Nanobody variants against an AtuA-like ferredoxin-fold domain-containing protein

Target, a bacterial AtuA-like ferredoxin-fold domain-containing protein: MKIKLIDIAHGRSGDKGDAANVGIIAYDDAGYDIIKKHLTTERVKEHFKGICFGIIERYELPNLRALNFILNNTLGGGGTVSLKHDAQGKTLAAALLRMEIEV

Starting nanobody, numbered sequentially rather than by an antibody scheme: QWQLVESGGGLVQAGGSLRLSCTASGFTFSSYRMGWYRQTAGNEREWVAAIYTGGLPFYADSVKGRFTISRDNAKNTVYLQMNSLKPEDTAVYYCAAHPPRDAGGRDGSRYWGQGTPVTVSS

Modelled complex:
Amino acid sequence: MKIKLIDIAHGRSGDKGDAANVGIIAYDDAGYDIIKKHLTTERVKEHFKGICFGIIERYELPNLRALNFILNNTLGGGGTVSLKHDAQGKTLAAALLRMEIEV
Amino acid sequence: QWQLVESGGGLVQAGGSLRLSCTASGFTFSSYRMGWYRQTAGNEREWVAAIYTGGLPFYADSVKGRFTISRDNAKNTVYLQMNSLKPEDTAVYYCAAHPPRDAGGRDGSRYWGQGTPVTVSS
């Protein structure tokens, strides 16, 4: 069965130097187990192909049932957000939440 | 005031089946994500299955393919059909209600039932 990440989690994002920070917060324990299993750095890297050019770091925040990603070398050339980012959504979190997961 | 009442627990032989029920009152049941947890002595509660407001079900790997969660919003009831039971499924099973997403429901916001014991004998 395919679901969207937004069905089981919410998100926030922001800038950190030349990197972006994306937090994905599960609604409950079921959502957290699913994002831990399926939301890998490899999947996130592919999802942001053409936007994130650096290494993706993933951190587990079990007390919050959340994963935090650092997307290094994001937004290309230290400039303002890519046209895709602005045209398709306001934040990287909103973009990540559209990812489909097989459960 | 809200209430969650579990029923359907008991003693069953390995390979057997049980159906747990949890009836809710005192809140808008159709707006809550519902779940089943279980706990053995000396351990933390473990989530087992969840069912979201649109009926979307999720299962822990240990029970996937054997357990089925469902809900009946007209009866304010969530069910857990447990098939092919194993001795390691022995636990007290708890119904949980998670508040709507915009309520922000973290620590202390979940509603819990009293639990219904399930014993699976070898």

All structures and binding effects described here were computed, and only experiments could confirm them.

Trial 1. The Y52L+R110N variant was expected to bind the target much more weakly than the starting sequence. In the parent sequence, Y52 in CDR2 lay against target I8 and D28 and hydrogen-bonded to D28, while R110 in CDR3 formed a salt bridge with target D29. Leucine has no hydroxyl and asparagine no charge, so either loss could have mattered. The variant could not be placed reliably on the target.

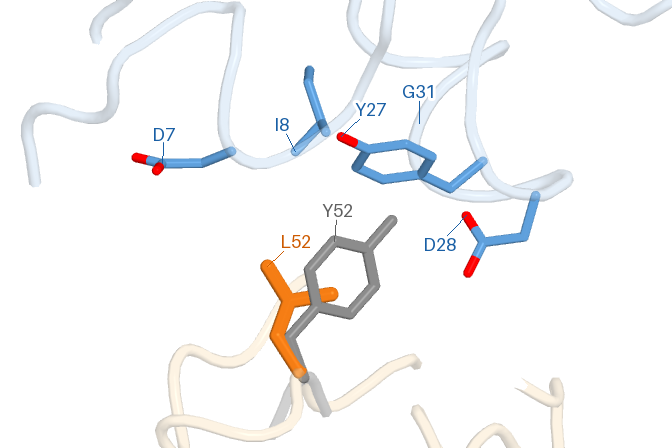
Y52L is laid onto the parent pose near target I8, Y27 and D28, with the old side chain gray, the new one orange and target residues blue. Throughout, dashed lines are the polar contacts of just the one model drawn; the description keeps to bonds found in a majority of the models.

Trial 2. As for P57M+H98R, the nanobody ended up with far worse predicted binding. P57 in CDR2 had rested against target M1, and H98 in CDR3 had only grazed target D28. An arginine might seem a good partner for that aspartate, but no dependable pose emerged. Its length may have been hard to accommodate, or removing the proline may have loosened CDR2.

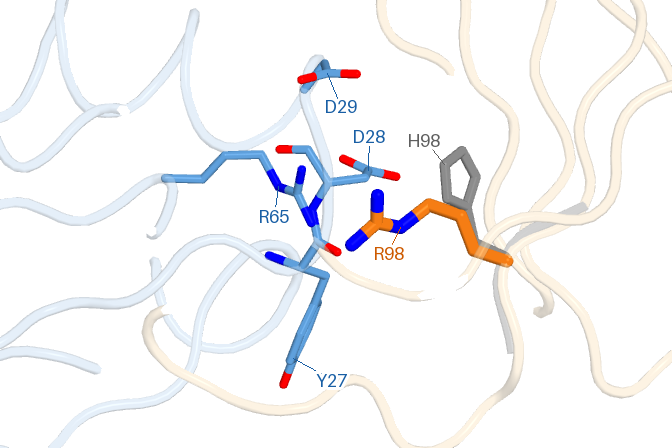
H98R is overlaid on the parent pose beside target Y27, D28, D29 and R65.

Trial 3. Per the model, R106K+R110Y severely impaired recognition of the target. In the parent CDR3, R106 had brushed target R65, and R110 had sat near that same positive residue while pairing with target D29. Lysine kept the charge at 106, whereas tyrosine at 110 would have removed both a repulsion and an attraction. With no trustworthy pose, the cause stayed unresolved.

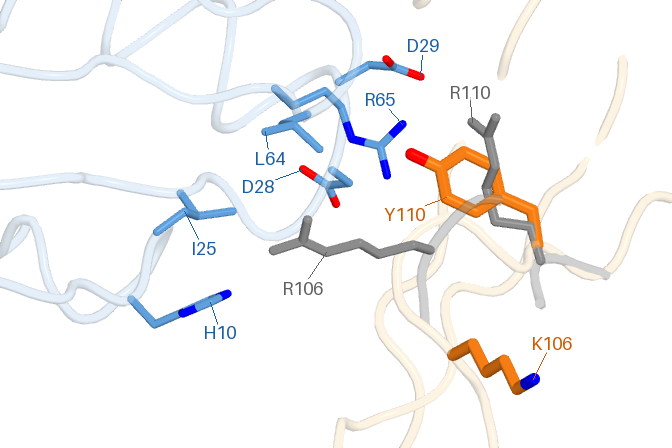
R106K+R110Y is shown on the parent pose with target H10, D28, D29 and R65.

Trial 4. Following L56Y+R101M, predicted binding to the target was reduced. L56 in CDR2 had nestled against the hydrophobic target residues M1 and I3, and R101 in CDR3 had lain along target Y27 and hydrogen-bonded to it. Tyrosine may have been too bulky for the first site, and methionine lacks arginine's hydrogen-bond donors. The variant's position on the target was uncertain.

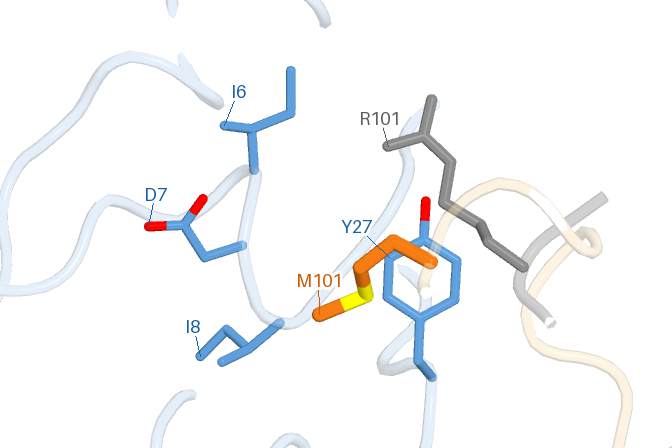
R101M is shown with target I6, D7, I8 and Y27.

Trial 5. The R33V+Y52R+R106Y variant was expected to bind far more weakly than the parent sequence. Target D28 had held both a salt bridge with R33 in CDR1 and a hydrogen bond with binder Y52, while binder R106 had made only slight contact with target R65. No reliable complex was obtained, so the new positive charge at 52 gave no sign of replacing the aspartate's former partners.

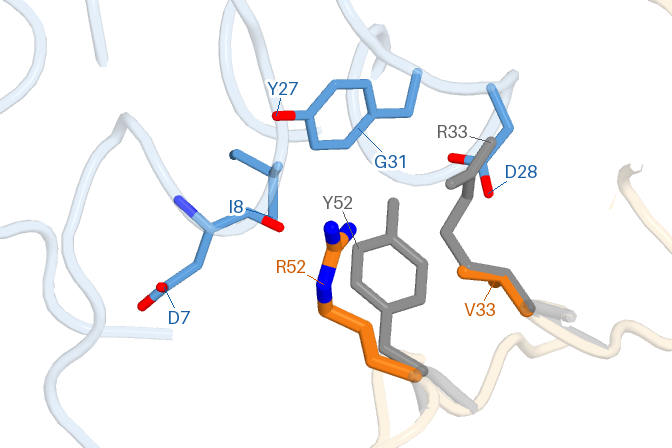
R33V+Y52R is laid onto the parent pose near target D7, I8, Y27 and D28.

Trial 6. With R33N+G104L, the nanobody ended up binding better in the prediction. Binder N33 gave up the salt bridge to target D28 and only skimmed target Y27, while position 104 in CDR3 had no stable contact before or after. Elsewhere, framework W47 gained a hydrogen bond to target D33, and binder R101 settled against target H10. The salt bridge was apparently dispensable, and the gain may have come from a subtle reseating. This variant became the parent sequence.

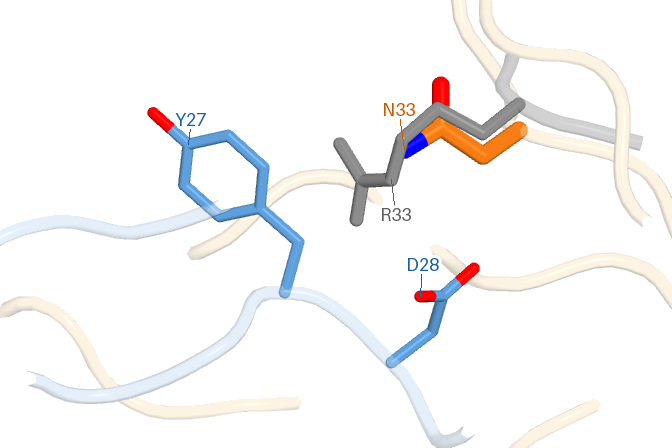
R33N is shown beside target Y27 and D28.

Trial 7. According to the model, A50F+Y52V+D107F greatly impaired recognition. A50 in CDR2 had lightly touched target D28 and A30, binder Y52 had engaged target I8 and D28, and D107 in CDR3 had formed a salt bridge with target R65. No convincing pose remained. Crowding at 50, loss of the ring and hydroxyl at 52, and loss of the charge at 107 were all plausible causes.

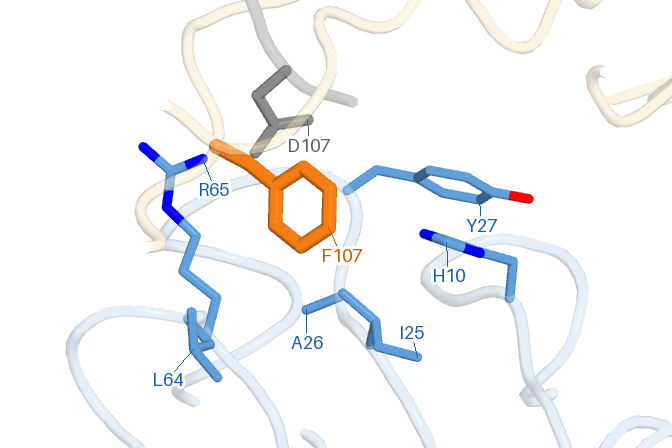
D107F is shown among target H10, Y27, L64 and R65.

Trial 8. Following Y52V+R101W+D107Y, computed binding was sharply reduced. The substitutions removed the binder's tyrosine at target I8 and D28, its arginine against target H10 and Y27, and its aspartate paired with target R65. The variant had no well-defined placement, suggesting that extra aromatic surface in CDR3 could not compensate for those losses.

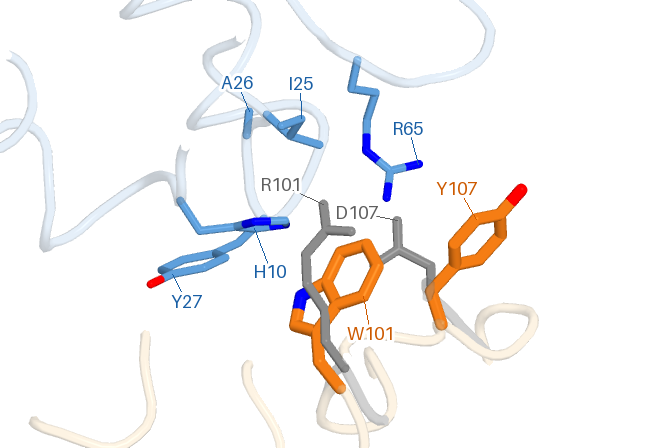
R101W+D107Y is overlaid on the parent pose near target H10, Y27 and R65.

Trial 9. The S31D+P100G variant was expected to bind more tightly than the parent sequence. Position 31 in CDR1 made no lasting contact as either residue, and G100 in CDR3 just reached target Y27, where proline had had no steady partner. Binder L104 now lay against target H10 in place of binder R101, and binder D107 lost its salt bridge to target R65. Glycine's flexibility may have let the loop rearrange, though its effect was not isolated. Both substitutions were carried forward.

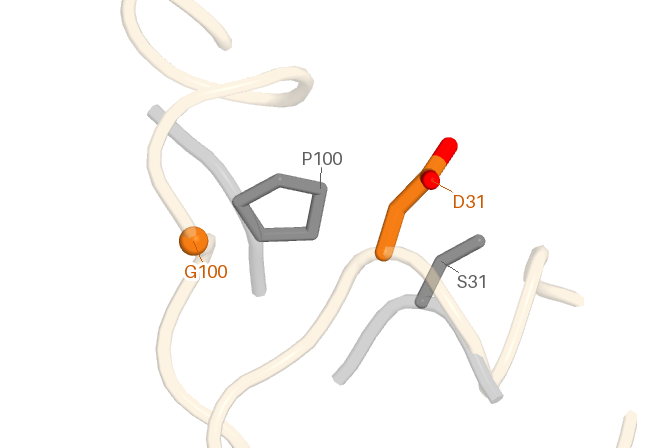
S31D+P100G is shown with no target residue near enough to be drawn.

Trial 10. As for N33H+A50N+R101M, predicted binding ended up much worse. Binder N33 and A50 had both sat at the edge of target D28, where larger side chains may have lacked room. Binder R101 had rested on target I6 and Y27, and methionine offered a long flexible chain without the charged tip. The pose was too uncertain to distinguish these explanations.

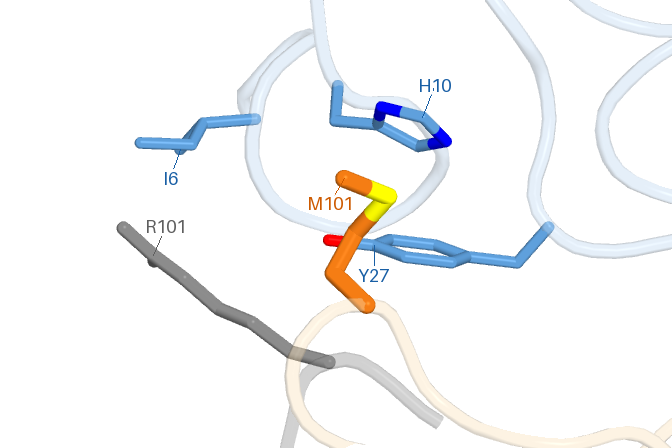
R101M is laid onto the parent pose beside target I6, H10 and Y27.

Trial 11. Per the model, N33M+P57V+R101Y strongly impaired recognition. Binder N33 had made only glancing contact with target Y27 and D28, as had binder P57 with target M1. The most substantial contacts at stake were those of binder R101 with target I6 and Y27, which a rigid ring might not reproduce. No credible pose was available to check this.

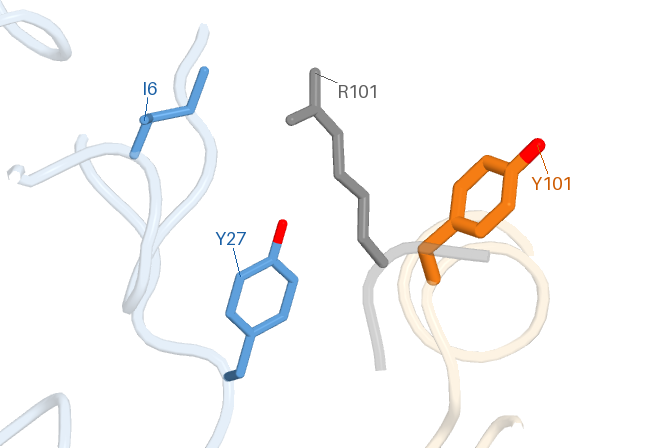
R101Y is shown on the parent pose next to target I6 and Y27.

Trial 12. After R101T+L104S, modelled binding was greatly reduced. Binder R101 and L104 had together covered target I6, H10 and Y27. The variant adopted a different pose, with T101 faintly touching target R58 and E60 and S104 making no consistent contact. Two short polar side chains probably offered too little surface to hold CDR3 at the original patch.

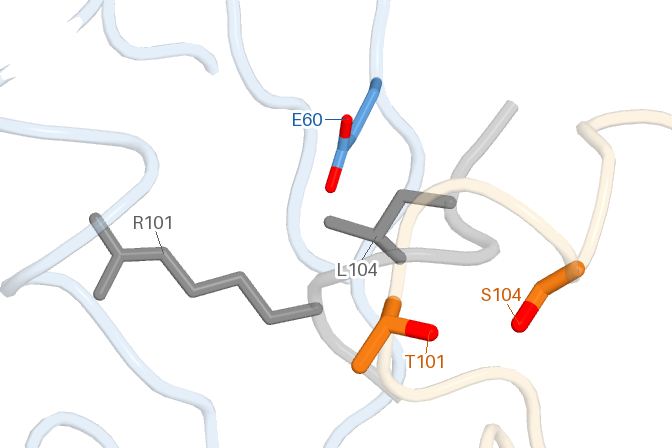
R101T+L104S is shown near target E60, with the parent binder laid onto the variant's pose.

Trial 13. The R101G+L104A+R110T variant was expected to bind much more weakly than the parent sequence. It cut back the two CDR3 side chains that had covered target I6, H10 and Y27, and removed the binder's salt bridge from 110 to target D29. No secure placement was found, consistent with the loop having lost too many contacts at once.

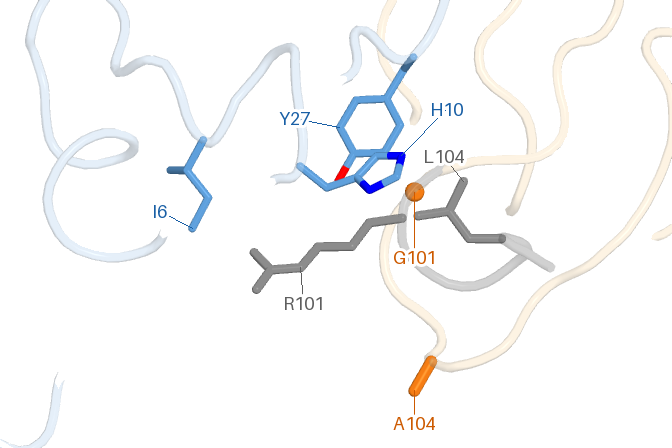
R101G+L104A is overlaid on the parent pose with target I6, H10 and Y27.

Trial 14. With Y52A+G100P, the nanobody ended up a far poorer binder in the prediction. Binder Y52 had by now been lying against target D7, I8, Y27 and D28, still hydrogen-bonded to D28, and alanine could hardly span that surface. Proline restored a backbone constraint where binder G100 had brushed target Y27. Either change could have contributed, and the variant's pose was unresolved.

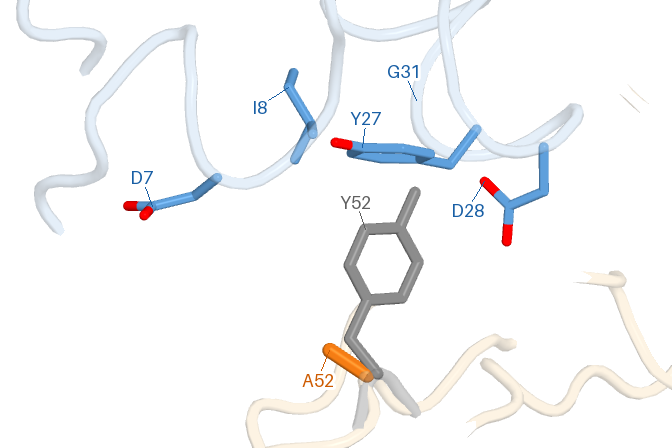
Y52A is laid onto the parent pose among target D7, I8, Y27 and D28.

Trial 15. In the model, Y52I+R101Y badly impaired recognition. Isoleucine kept binder position 52 hydrophobic but could not donate the hydrogen bond to target D28, while tyrosine replaced the flexible arginine that had lain on target I6 and Y27. There was no reliable pose, suggesting that hydrophobic bulk was insufficient at one or both positions.

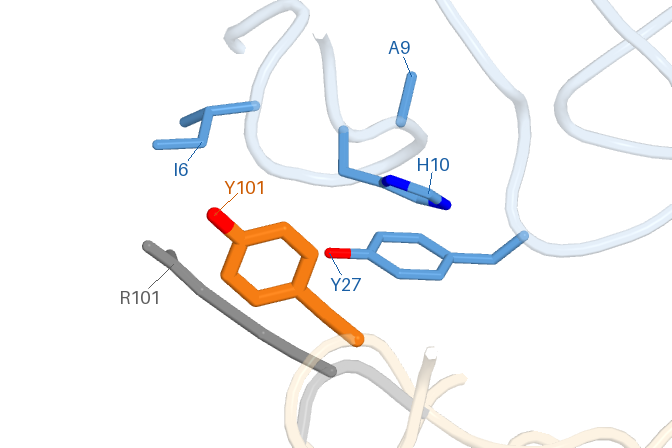
R101Y is overlaid on the parent pose near target I6, A9, H10 and Y27.

Trial 16. Following P57I+L104A+G108T, predicted binding was enhanced. Binder I57 only grazed target M1, as proline had, and position 108 in CDR3 had no stable contact in either form. Binder A104 gave up leucine's contacts with target H10 and Y27, while binder L56 exchanged its contact with target M1 for one with target D7. These contacts did not readily explain the gain, though leucine at 104 was evidently not required. This variant became the parent sequence.

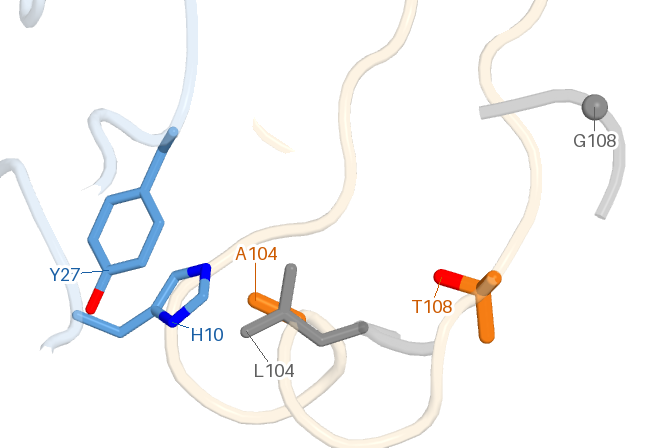
L104A+G108T is shown with target H10 and Y27.

Trial 17. The H98K+P99V variant was expected to bind more weakly than the parent sequence. Binder H98 had come to rest against target D28, whereas K98 lay against target Y27 with its charge near target R65. V99 in CDR3 lost proline's light touch on target Y27. Repulsion or the lost histidine contact may have outweighed a regained salt bridge between binder R110 and target D29.

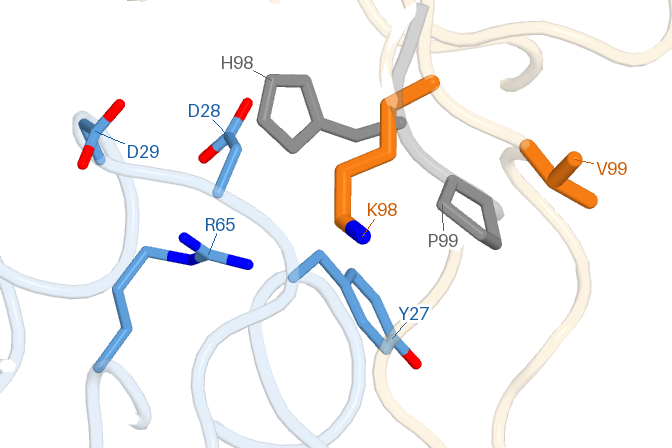
H98K+P99V is shown beside target Y27, D28, D29 and R65.

Trial 18. As for H98S+R101G, computed binding ended up worse. Binder S98 only skimmed target Y27 and D28, where histidine had sat against D28. Binder G101 kept a faint contact with target Y27 but lost arginine's packing on target I6 and its salt bridge with target D7. Binder R110 again paired with target D29, which apparently did not make up for the smaller side chains.

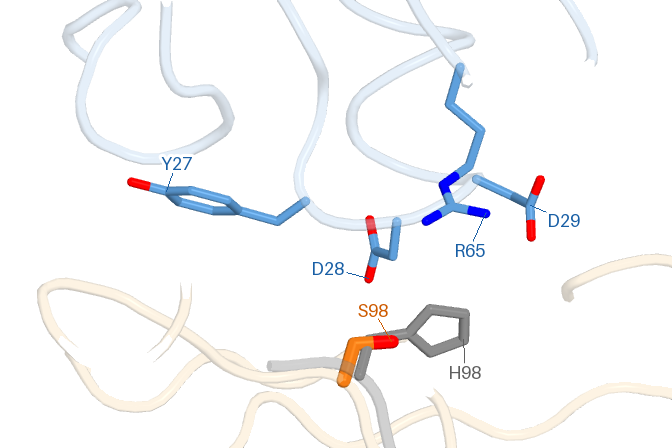
H98S is shown with target Y27, D28, D29 and R65.

Trial 19. Per the model, H98E+A104L+T108G severely impaired recognition. The pose changed: binder E98 left target D28 and brushed target G79 through S82, binder G108 just reached target G79, and position 104 still had no steady contact. Since L104 and G108 had been tolerated in an earlier parent sequence, repulsion between glutamate and target D28 was a plausible cause, though it was not tested alone.

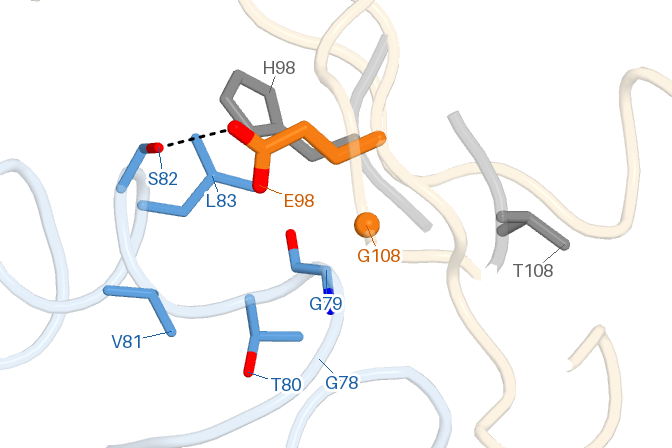
H98E+T108G is shown near target G78 through L83, with the parent binder laid onto the variant's pose.

The best design was the variant from trial 16, which was predicted to bind far better than the start and had a confidently modelled interface. It carried S31D+R33N+P57I+P100G+G104A+G108T relative to the starting sequence.

Final nanobody: QWQLVESGGGLVQAGGSLRLSCTASGFTFSDYNMGWYRQTAGNEREWVAAIYTGGLIFYADSVKGRFTISRDNAKNTVYLQMNSLKPEDTAVYYCAAHPGRDAAGRDTSRYWGQGTPVTVSS

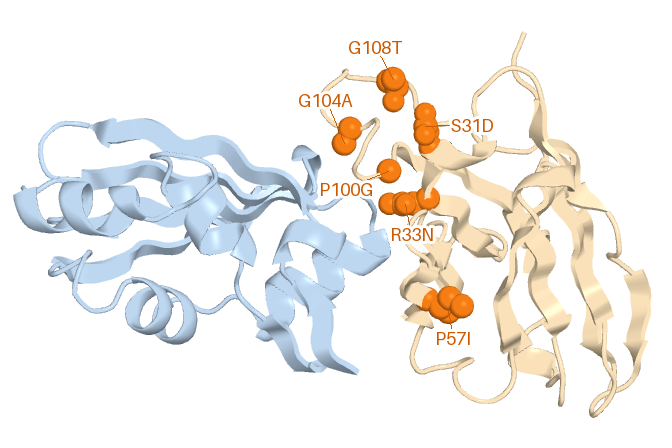
The whole final complex is shown with the target pale blue, the binder pale orange and the side chains that differ from the start as orange spheres.

The predictions favored a binder that covered the target's hydrophobic M1, I3, I6, I8 and I34 while offering polar partners to its acidic D7, D28, D29 and D33. In CDR2, this meant tyrosine at 52, with its ring against target I8 and a hydrogen bond to target D28. In CDR3, it meant arginine at 101, lying along target I6 and Y27 and pairing with target D7, and histidine at 98 against target D28. Every variant that replaced one of these three ranked lower, although each also carried other substitutions.

The rest of the modelled interface used aromatic and aliphatic side chains. Framework Y37 and W47 hydrogen-bonded to target D29 and D33 respectively, binder F58 covered target M1, I3, I8 and I34, and binder L56 met target I3 and D7. Binder Y37, W47 and F58 were never varied, so their roles rested on the structures alone.

The predictions disfavored variants with aliphatic residues or arginine at 52, charged residues or serine at 98, and small residues, aromatics or methionine at 101. Variants that enlarged binder A50 or replaced binder R110 also fared poorly, although the final design lacked the salt bridge from R110 to target D29. Salt bridges alone were a poor guide, since some disappeared in improved variants and one returned in weaker ones. The favored combinations changed positions around the main contacts while leaving the binder's Y52, H98 and R101 in place.